# Side-chain edits in a minibinder against a bacterial methyltransferase

The target was a bacterial class I SAM-dependent methyltransferase.

Target sequence: MADVKNINRAVSDMSSEALFMDIYARCKPYTMTSMERMYALYKATEYVVKNNIAGDVVECGVWKGGSAMLSALTLMKMGGSDRHISLYDTYSGMSAPSHKDISYAGERADERWAEFNRDGHNEWCYSSLEEVRENLFSSGYPQNNIRFIKGQVEETLLSATPGQIAILRLDTDWYDSTHCELVHLFPKLSAGGVLIVDDYGHWKGAKEAVDRYFEEFNVKMLLNRIDYTGRIGIKA

Starting binder sequence: QLSEKEELQFFKKEALDIFFDVIDEAKSRGIKATFEEVHKVVEKNVKERAKLYGIGANIDKAVKMVMGDNQEEVEELNQ

The two are predicted to dock like this:
């Protein structure tokens, strides 16, 4: 008789990749991203280096910097550390969500967000710029190749952005931020470049932002499932 | 370094990932399971992963919260 106790989701072929496991262990204290989503970023980084996909690594929504550290460490191991890594975050906690921002299970983000308000910042996923800078610099990645862009993406993306992007990782959760990121950054994603959406399955606002952008701009791109929430695709 | 609250949040996300993988596999194979059976398998798998992290003080609490938040998904499995 089939029995649920025999379902094994602990580890798989990811655990047999010693380089990945070493890098992941170093990044784990600085991320809430699943092993599967971290592995997807590791493989995306390997792919863009091996295939000479032009452009920077761009992450929107950084928290303590764990996924950015994973990109940095992977690039160093593979000889790609001349690439710029651009890290867009408020460095002040989650921005205010809208009514569209409802979790998979029906939790309203605006209600939870209000619980975390403090003077001058929001404690939900808060990490200061100084903390994140220290974390990234501990990787040993060339400091001049890491850029920290502080502020809400609706403001910061109106300024100079990278001219070409090889990996675009979106992890800001909300409809408004995710849509803004796609409008300003997706056109700069190289042919063959990688899009990762960390919260597509968890936050309805993020899913709607992606789905509407793809429909509106006639984007025909496979978004493959990483886990219940993460999605990854290659731009043709 | 993760605070206690951040560690709890981390393991809640791990538990949620594993919970849905367990539910999806059970549905695809026609496996029915009680709430307690699902809880035990999710807890076992989260703890096995946690050995890779070297931490685990909040795993039981995280798994309990995820199971409580997703009772309807377990009930659907048995319909």
């Amino acid at each position: 008789m089939a029995d649920v106790k025999n379902i094994n989701r602990a580890v798989s072929d990811m655990s047999s990749e010693a380089l990945f496991m070493d890098i992941y262990a170093r990044c784990k204290p600085y991320t809430m991203t699943s092993m599967e989503r971290m592995y997807a970023l590791y493989k995306a980084t390997e792919y863009v280096v091996k295939n000479n996909i032009a452009g920077d690594v761009v992450e929107c929504g950084v928290w303590k910097g764990g996924s950015a550290m994973l990109s940095a460490l992977t690039l160093m191991k593979m000889g790609g550390s001349d690439r710029h890594i651009s890290l867009y975050d408020t460095y002040s906690g989650m921005s205010a969500p809208s009514h569209k921002d409802i979790s998979y299970a029906g939790e309203r983000a605006d209600e939870r967000w209000a619980e975390f308000n403090r003077d001058g910042h929001n404690e939900w996923c808060y990490s200061s710029l100084e903390e994140v800078r220290e974390n990234l610099f501990s990787s040993g990645y060339p400091q001049n190749n890491i850029r920290f862009i502080k502020g809400q993406v609706e403001e910061t993306l109106l300024s100079a952005t990278p001219g070409q992007i090889a990996i675009l990782r979106l992890d800001t959760d909300w409809y408004d931020s995710t849509h803004c990121e796609l409008v300003h950054l997706f056109p700069k994603l190289s042919a063959g470049g990688v899009l990762i959406v960390d919260d597509y399955g968890h936050w309805k606002g993020a899913k709607e932002a992606v789905d509407r952008y793809f429909e509106e701009f006639n984007v025909k791109m496979l978004l493959n499932r990483i886990d219940y929430t993460g999605r990854i695709g290659i731009k043709a | 370094q993760l605070s206690e609250k951040e560690e709890l949040q981390f393991f809640k996300k791990e538990a949620l990932d594993i919970f849905f993988d367990v539910i999806d596999e059970a549905k695809s194979r026609g496996i029915k399971a009680t709430f307690e059976e699902v809880h035990k398998v999710v807890e076992k798998n989260v703890k096995e992963r946690a050995k890779l992290y070297g931490i685990g003080a909040n795993i039981d609490k995280a798994v309990k919260m995820v199971m409580g938040d997703n009772q309807e998904e377990v009930e659907e499995l048995n319909q």

All structures and binding outcomes were computed predictions, not measurements.

## The target's N-terminal segment and nearby tyrosines

The first variant changed the binder from D to Y at position 21 and from R to N at position 49. D21, on helix 1, had formed a salt bridge with target R9 but lay near the like-charged target E36. R49, on helix 2, had paired with that glutamate and hydrogen-bonded to the R9 backbone. The predicted effect was positive, and the variant became the template, the running best on which further edits were made. Y21 packed against target I7 and R9, while N49 only grazed the target. Added packing and reduced repulsion may have outweighed the lost salt bridges, although neither edit was tested alone.

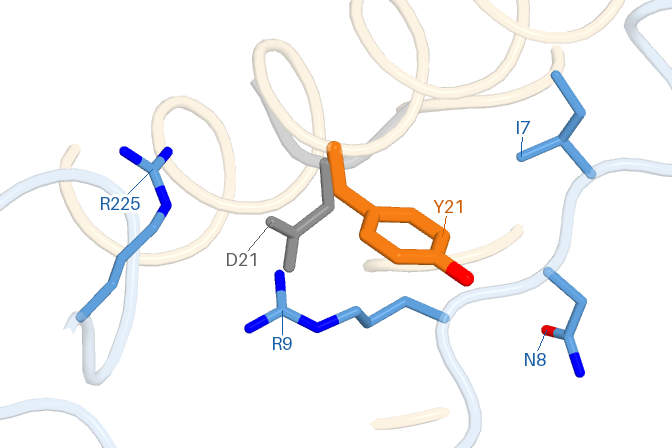
D to Y at position 21, with the old side chain in gray, the new one in orange, and target I7, N8, R9 and R225 in blue. Each close-up shows one of several predicted models, with close polar atoms joined by dashes; the description keeps to bonds found in a majority of the models.

Further along helix 1, E to W at position 25 replaced a residue resting on target I7. Predicted affinity decreased, and the edit was dropped. The binder could not be placed reliably, perhaps because an indole ring was too bulky beside the target's N-terminal segment.

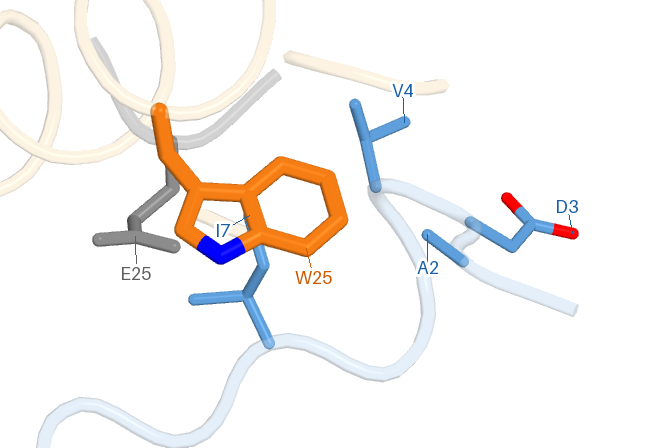
E to W at position 25, beside target A2, D3, V4 and I7.

F to V at position 20 removed a ring that lay against target Y104 and Y228. The predicted effect was neutral, and the template kept F20. Valine still reached Y228 but no longer Y104, suggesting that a smaller hydrophobic group sufficed.

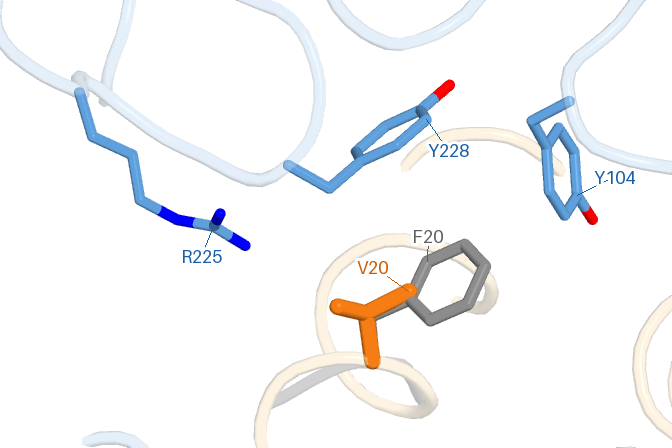
F to V at position 20, with target Y104, R225 and Y228.

## The acidic residues of helix 1

D to N at position 17 was combined with Y to E at position 21. D17 had formed a salt bridge with target R9, packed against target D227 and Y228, and hydrogen-bonded to the Y228 backbone; Y21 had covered target I7 and R9. The pair was expected to hurt binding and was set aside. No dependable pose emerged, so loss of the tyrosine's packing was only one possible explanation.

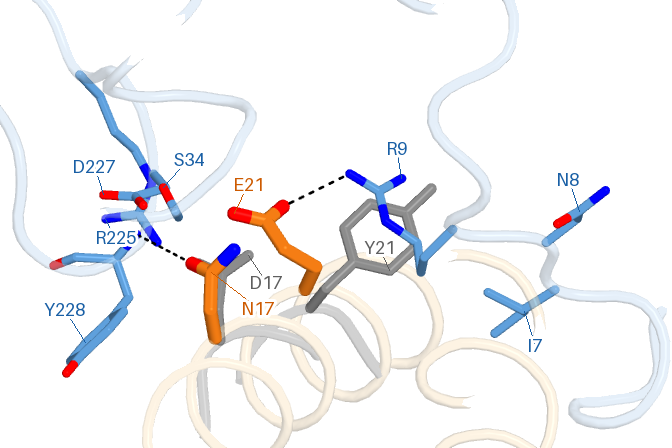
D to N at position 17 and Y to E at position 21, near target I7, R9, D227 and Y228.

Another variant made two acids hydrophobic, with E to I at position 6 and D to F at position 17. E6 had lain against target W63 and paired with target K64, while D17 had paired with target R9. Predicted affinity decreased sharply, and the template stood. The modelled arrangement was uncertain, but neither replacement could form a salt bridge, which plausibly contributed.

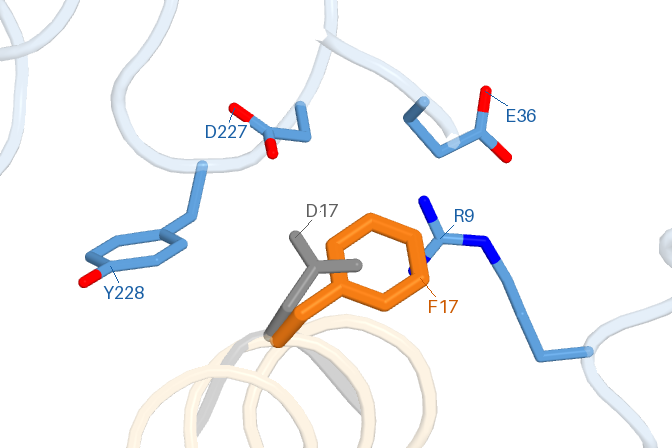
D to F at position 17, with the variant laid onto the earlier pose near target R9, E36, D227 and Y228.

E to L at position 14, V to L at position 22 and N to E at position 70 were introduced together. E14 had only brushed target S34 and M35, V22 had touched target I7, and N70, on helix 3, had hydrogen-bonded to and packed against target Y104. The predicted effect was strongly negative, and none was retained. With no trustworthy complex, crowding near I7 could not be distinguished from disruption at Y104 or an effect of losing E14.

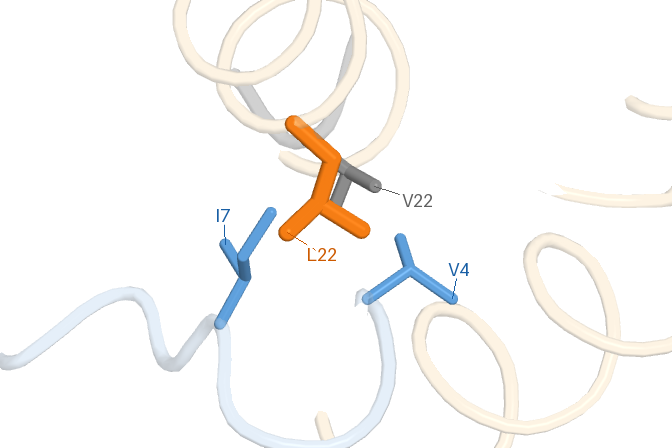
V to L at position 22, with the variant superimposed on the earlier pose beside target V4 and I7.

## The binder's N-terminus and the length of helix 1

L to M at position 2 altered a loop residue that had packed against target P29 and W63. Predicted affinity increased, and this variant became the template. M2 itself made no persistent contact, but binder F10 now reached target W63 and binder K13 reached target M32. Meanwhile binder K5 approached the like-charged target R118, and binder D17 lost its salt bridge to target R9 and its hydrogen bond to target Y228. The gain may have reflected a resettling of the helix, since contacts at position 2 did not explain it.

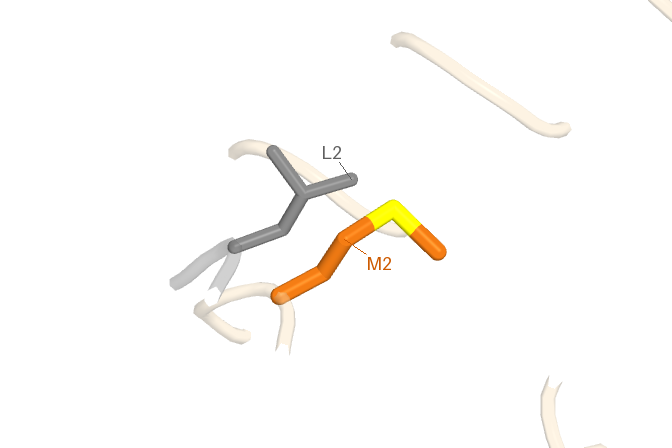
L to M at position 2, with the old binder laid onto the new pose.

The next variant carried K to A at position 13 and F to R at position 20. K13 had touched target M32 close to the positively charged target R37, and F20 had rested against target Y104 and Y228. These edits were expected to hurt considerably and were discarded. The binder's placement was unresolved. Alanine probably offered little packing, while arginine put a charge where two nonpolar residues had been tolerated.

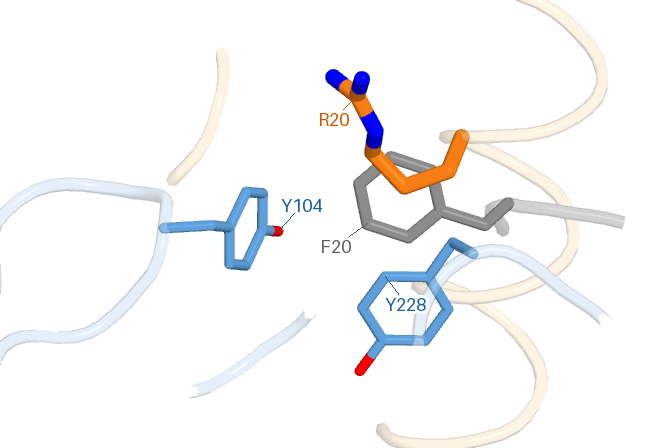
F to R at position 20, beside target Y104 and Y228.

E to Q at position 6 and E to S at position 25 changed both ends of helix 1, where E6 had paired with target K64 and E25 had leaned on target I7. A large decrease in predicted affinity left the template unchanged. No reliable binding mode was found. Glutamine kept roughly the shape of E6 without its charge, which was consistent with a role for the salt bridge, although shortening residue 25 could also have mattered.

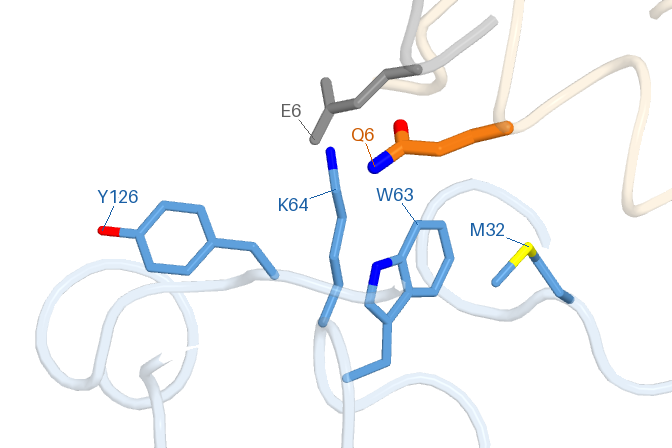
E to Q at position 6, with target M32, W63, K64 and Y126.

## The surface around target M32, E36 and R37

Q to W at position 9 accompanied K to E at position 13. Q9 had made only glancing contacts, including with target M32 and W124, and K13 had sat against M32 near target R37. The predicted effect was negative, so both were abandoned. W9 packed against target R112, and E13 formed a salt bridge with R37 but left M32. Packing on that methionine may have been worth more than a complementary charge, though the two edits were not separated.

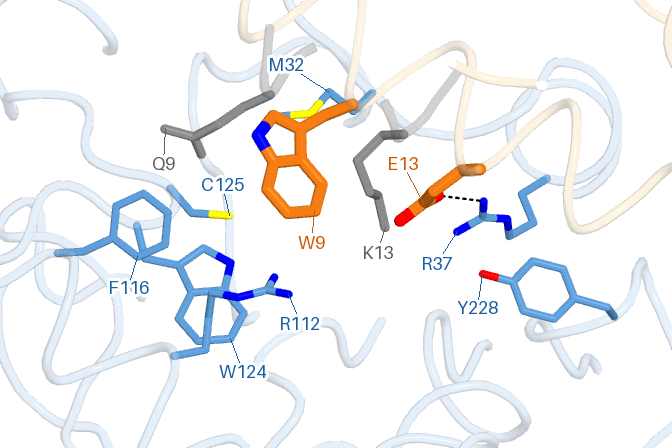
Q to W at position 9 and K to E at position 13, near target M32, R37, R112 and W124.

D to N at position 17 was then made alone. In this template, D17 touched target S34 and paired with target R37, close to the acidic target D227. Predicted affinity decreased, and the variant was not adopted. N17 hydrogen-bonded to target E36 and packed against target D227 and Y228. Elsewhere, binder F10 left target W63, and binder E14 switched its salt bridge from target K28 to target R9. The new contacts apparently did not repay those lost in this setting.

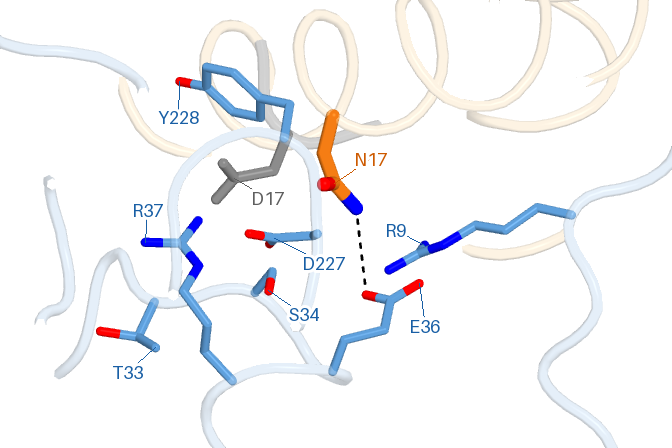
D to N at position 17, among target S34, E36, R37, D227 and Y228.

D to Q at position 17 was paired with R to W at position 29, replacing the partner of target R37 and an arginine that scarcely reached target I7. The combination was expected to hurt and went no further. Q17 hydrogen-bonded to the backbone of target M32 and S34, and W29 found no lasting contact. Losing the salt bridge may again have been costly while binder K13 remained near R37.

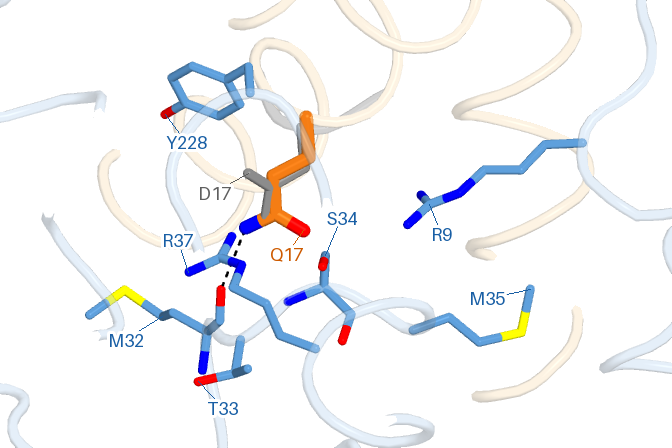
D to Q at position 17, with target M32, T33, S34 and R37.

A further variant combined F to L at position 11, K to W at position 13 and D to N at position 17. F11 had no stable target contact, K13 had touched target M32 near target R37, and D17 had paired with R37. Predicted affinity increased greatly, and all three edits entered the template. W13 packed against target M32 and H202, N17 again engaged target E36, D227 and Y228, and L11 made no steady contact. Binder E6 and Q9 also gained packing on M32.

Because the asparagine had been unfavorable alone, the gain seemed to depend on one or both of its companions. Tryptophan offered a plausible mechanism, supplying a broad surface and removing a positive charge near R37, but an indirect effect of L11 could not be excluded.

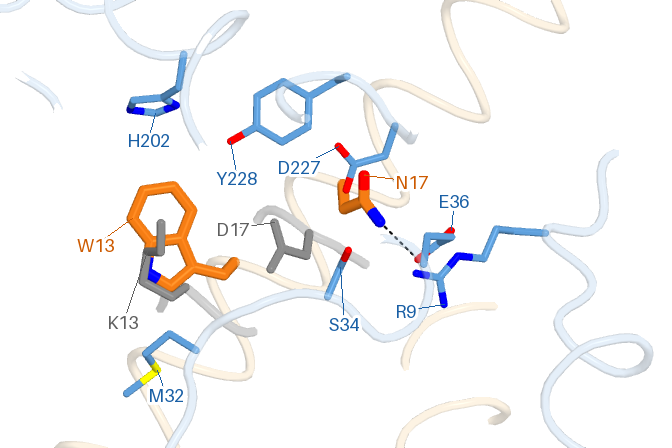
D to N at position 17 and K to W at position 13, near target M32, E36, H202, D227 and Y228.

## Contacts with target R9 and R225

Q to G at position 1, Y to E at position 21 and D to E at position 24 came next. Q1 had skimmed target P29, Y21 had spanned target I7, N8 and R9, and D24 had paired with target R225. The predicted effect was strongly negative, and the template was kept. G1 still skimmed P29 and E24 preserved the salt bridge, but E21 touched only R9. Lost aromatic packing was therefore the most evident candidate cause.

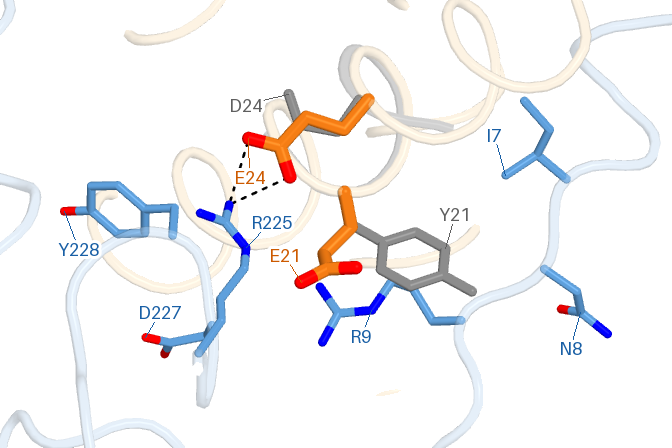
Y to E at position 21 and D to E at position 24, beside target I7, N8, R9 and R225.

On its own, D to E at position 24 lengthened the partner of target R225 by one methylene group. Predicted affinity was essentially unchanged, and D24 stayed. The salt bridge survived, suggesting that either acid served and that the preceding loss involved position 21 or position 1.

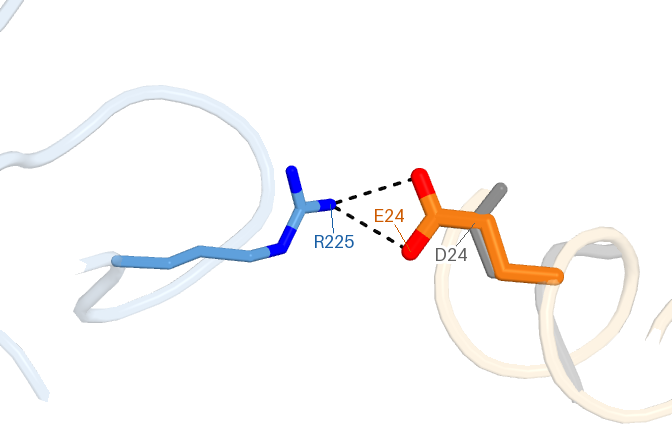
D to E at position 24, with target R225.

## The target's P29–M32 loop and N-terminal segment

E to D at position 6, E to S at position 14 and V to Y at position 22 formed another variant. E6 had packed against target M32 and W63 while pairing with target K64, E14 had paired with target R9, and V22 had touched target I7. The set was expected to hurt substantially and was rejected. The prediction settled on no clear pose. A shorter reach toward K64, a missing charge near R9 and excess bulk at I7 were all possible causes.

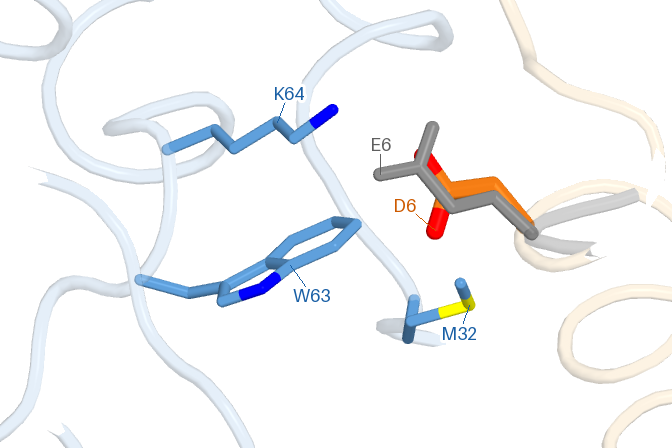
E to D at position 6, with the variant overlaid on the earlier pose near target M32, W63 and K64.

Q to M at position 9 exchanged an amide lying against target M32 for a nonpolar side chain of similar length. This was expected to make little difference, and Q9 was retained. M9 made the same contact, so length may have mattered more than polarity.

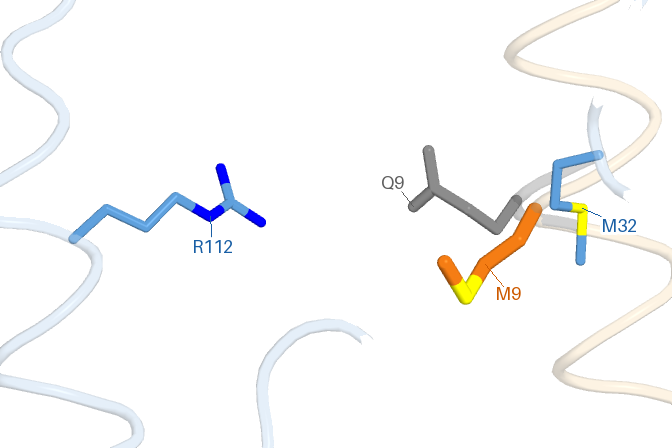
Q to M at position 9, with target M32 and R112.

M to K at position 2 was tested with E to D at position 14 and Y to E at position 21. In the template, M2 rested on target P29 and M32, E14 paired with target R9, and Y21 covered target I7 through R9. Predicted affinity decreased steeply, and the edits were not carried forward. K2 hydrogen-bonded to the backbone of target K28 and T31, but D14 lost steady contact and E21 kept only R9. Binder N17 also exchanged its hydrogen bond with target E36 for one to the backbone of target Y228. The new hydrogen bonds seemingly could not offset the reduced contact around R9.

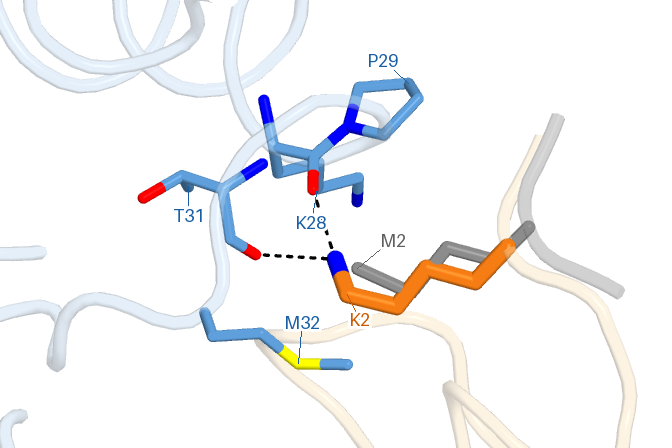
M to K at position 2, near target K28, P29, T31 and M32.

## The interface as a whole

The best design was the template established by the joint edits at positions 11, 13 and 17. It differed from the starting binder by M2, L11, W13, N17, Y21 and N49. Its interface was confidently modelled, and its predicted binding was far better than at the start.

Final binder sequence: QMSEKEELQFLKWEALNIFFYVIDEAKSRGIKATFEEVHKVVEKNVKENAKLYGIGANIDKAVKMVMGDNQEEVEELNQ

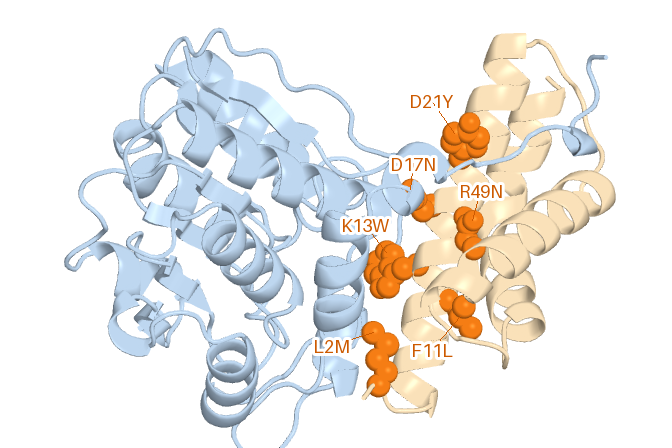
The whole final complex, with the target in pale blue, the binder in pale orange and side chains that differ from the start as orange spheres.

The predictions favored an interface carried mainly by helix 1, with aromatic residues at position 13, against target M32 and H202, and at position 21, across target I7 to R9. They also favored glutamate at position 6 for target K64 and at position 14 for target R9, although these four preferences were all inferred from combined edits. Position 17 appeared to need a small polar residue matched to its neighbors: aspartate did better alongside K13, while asparagine succeeded in the company of W13 and L11. Methionine was preferred to leucine at position 2.

Either acid served at position 24 opposite target R225, phenylalanine or valine at position 20 against target Y228, and glutamine or methionine at position 9 against target M32. Outside helix 1, binder I31, A33, V41, K44 and N45 held the target's N-terminal segment, binder Y53 lay on target Y24, K28 and M35, and binder N70 hydrogen-bonded to target Y104, though none of these was tested singly.

The predictions disfavored tryptophan at position 25, as well as combinations that enlarged V22, put a charge at position 20 or 21, shortened or neutralized E6, or gave up the packing of position 13 on target M32.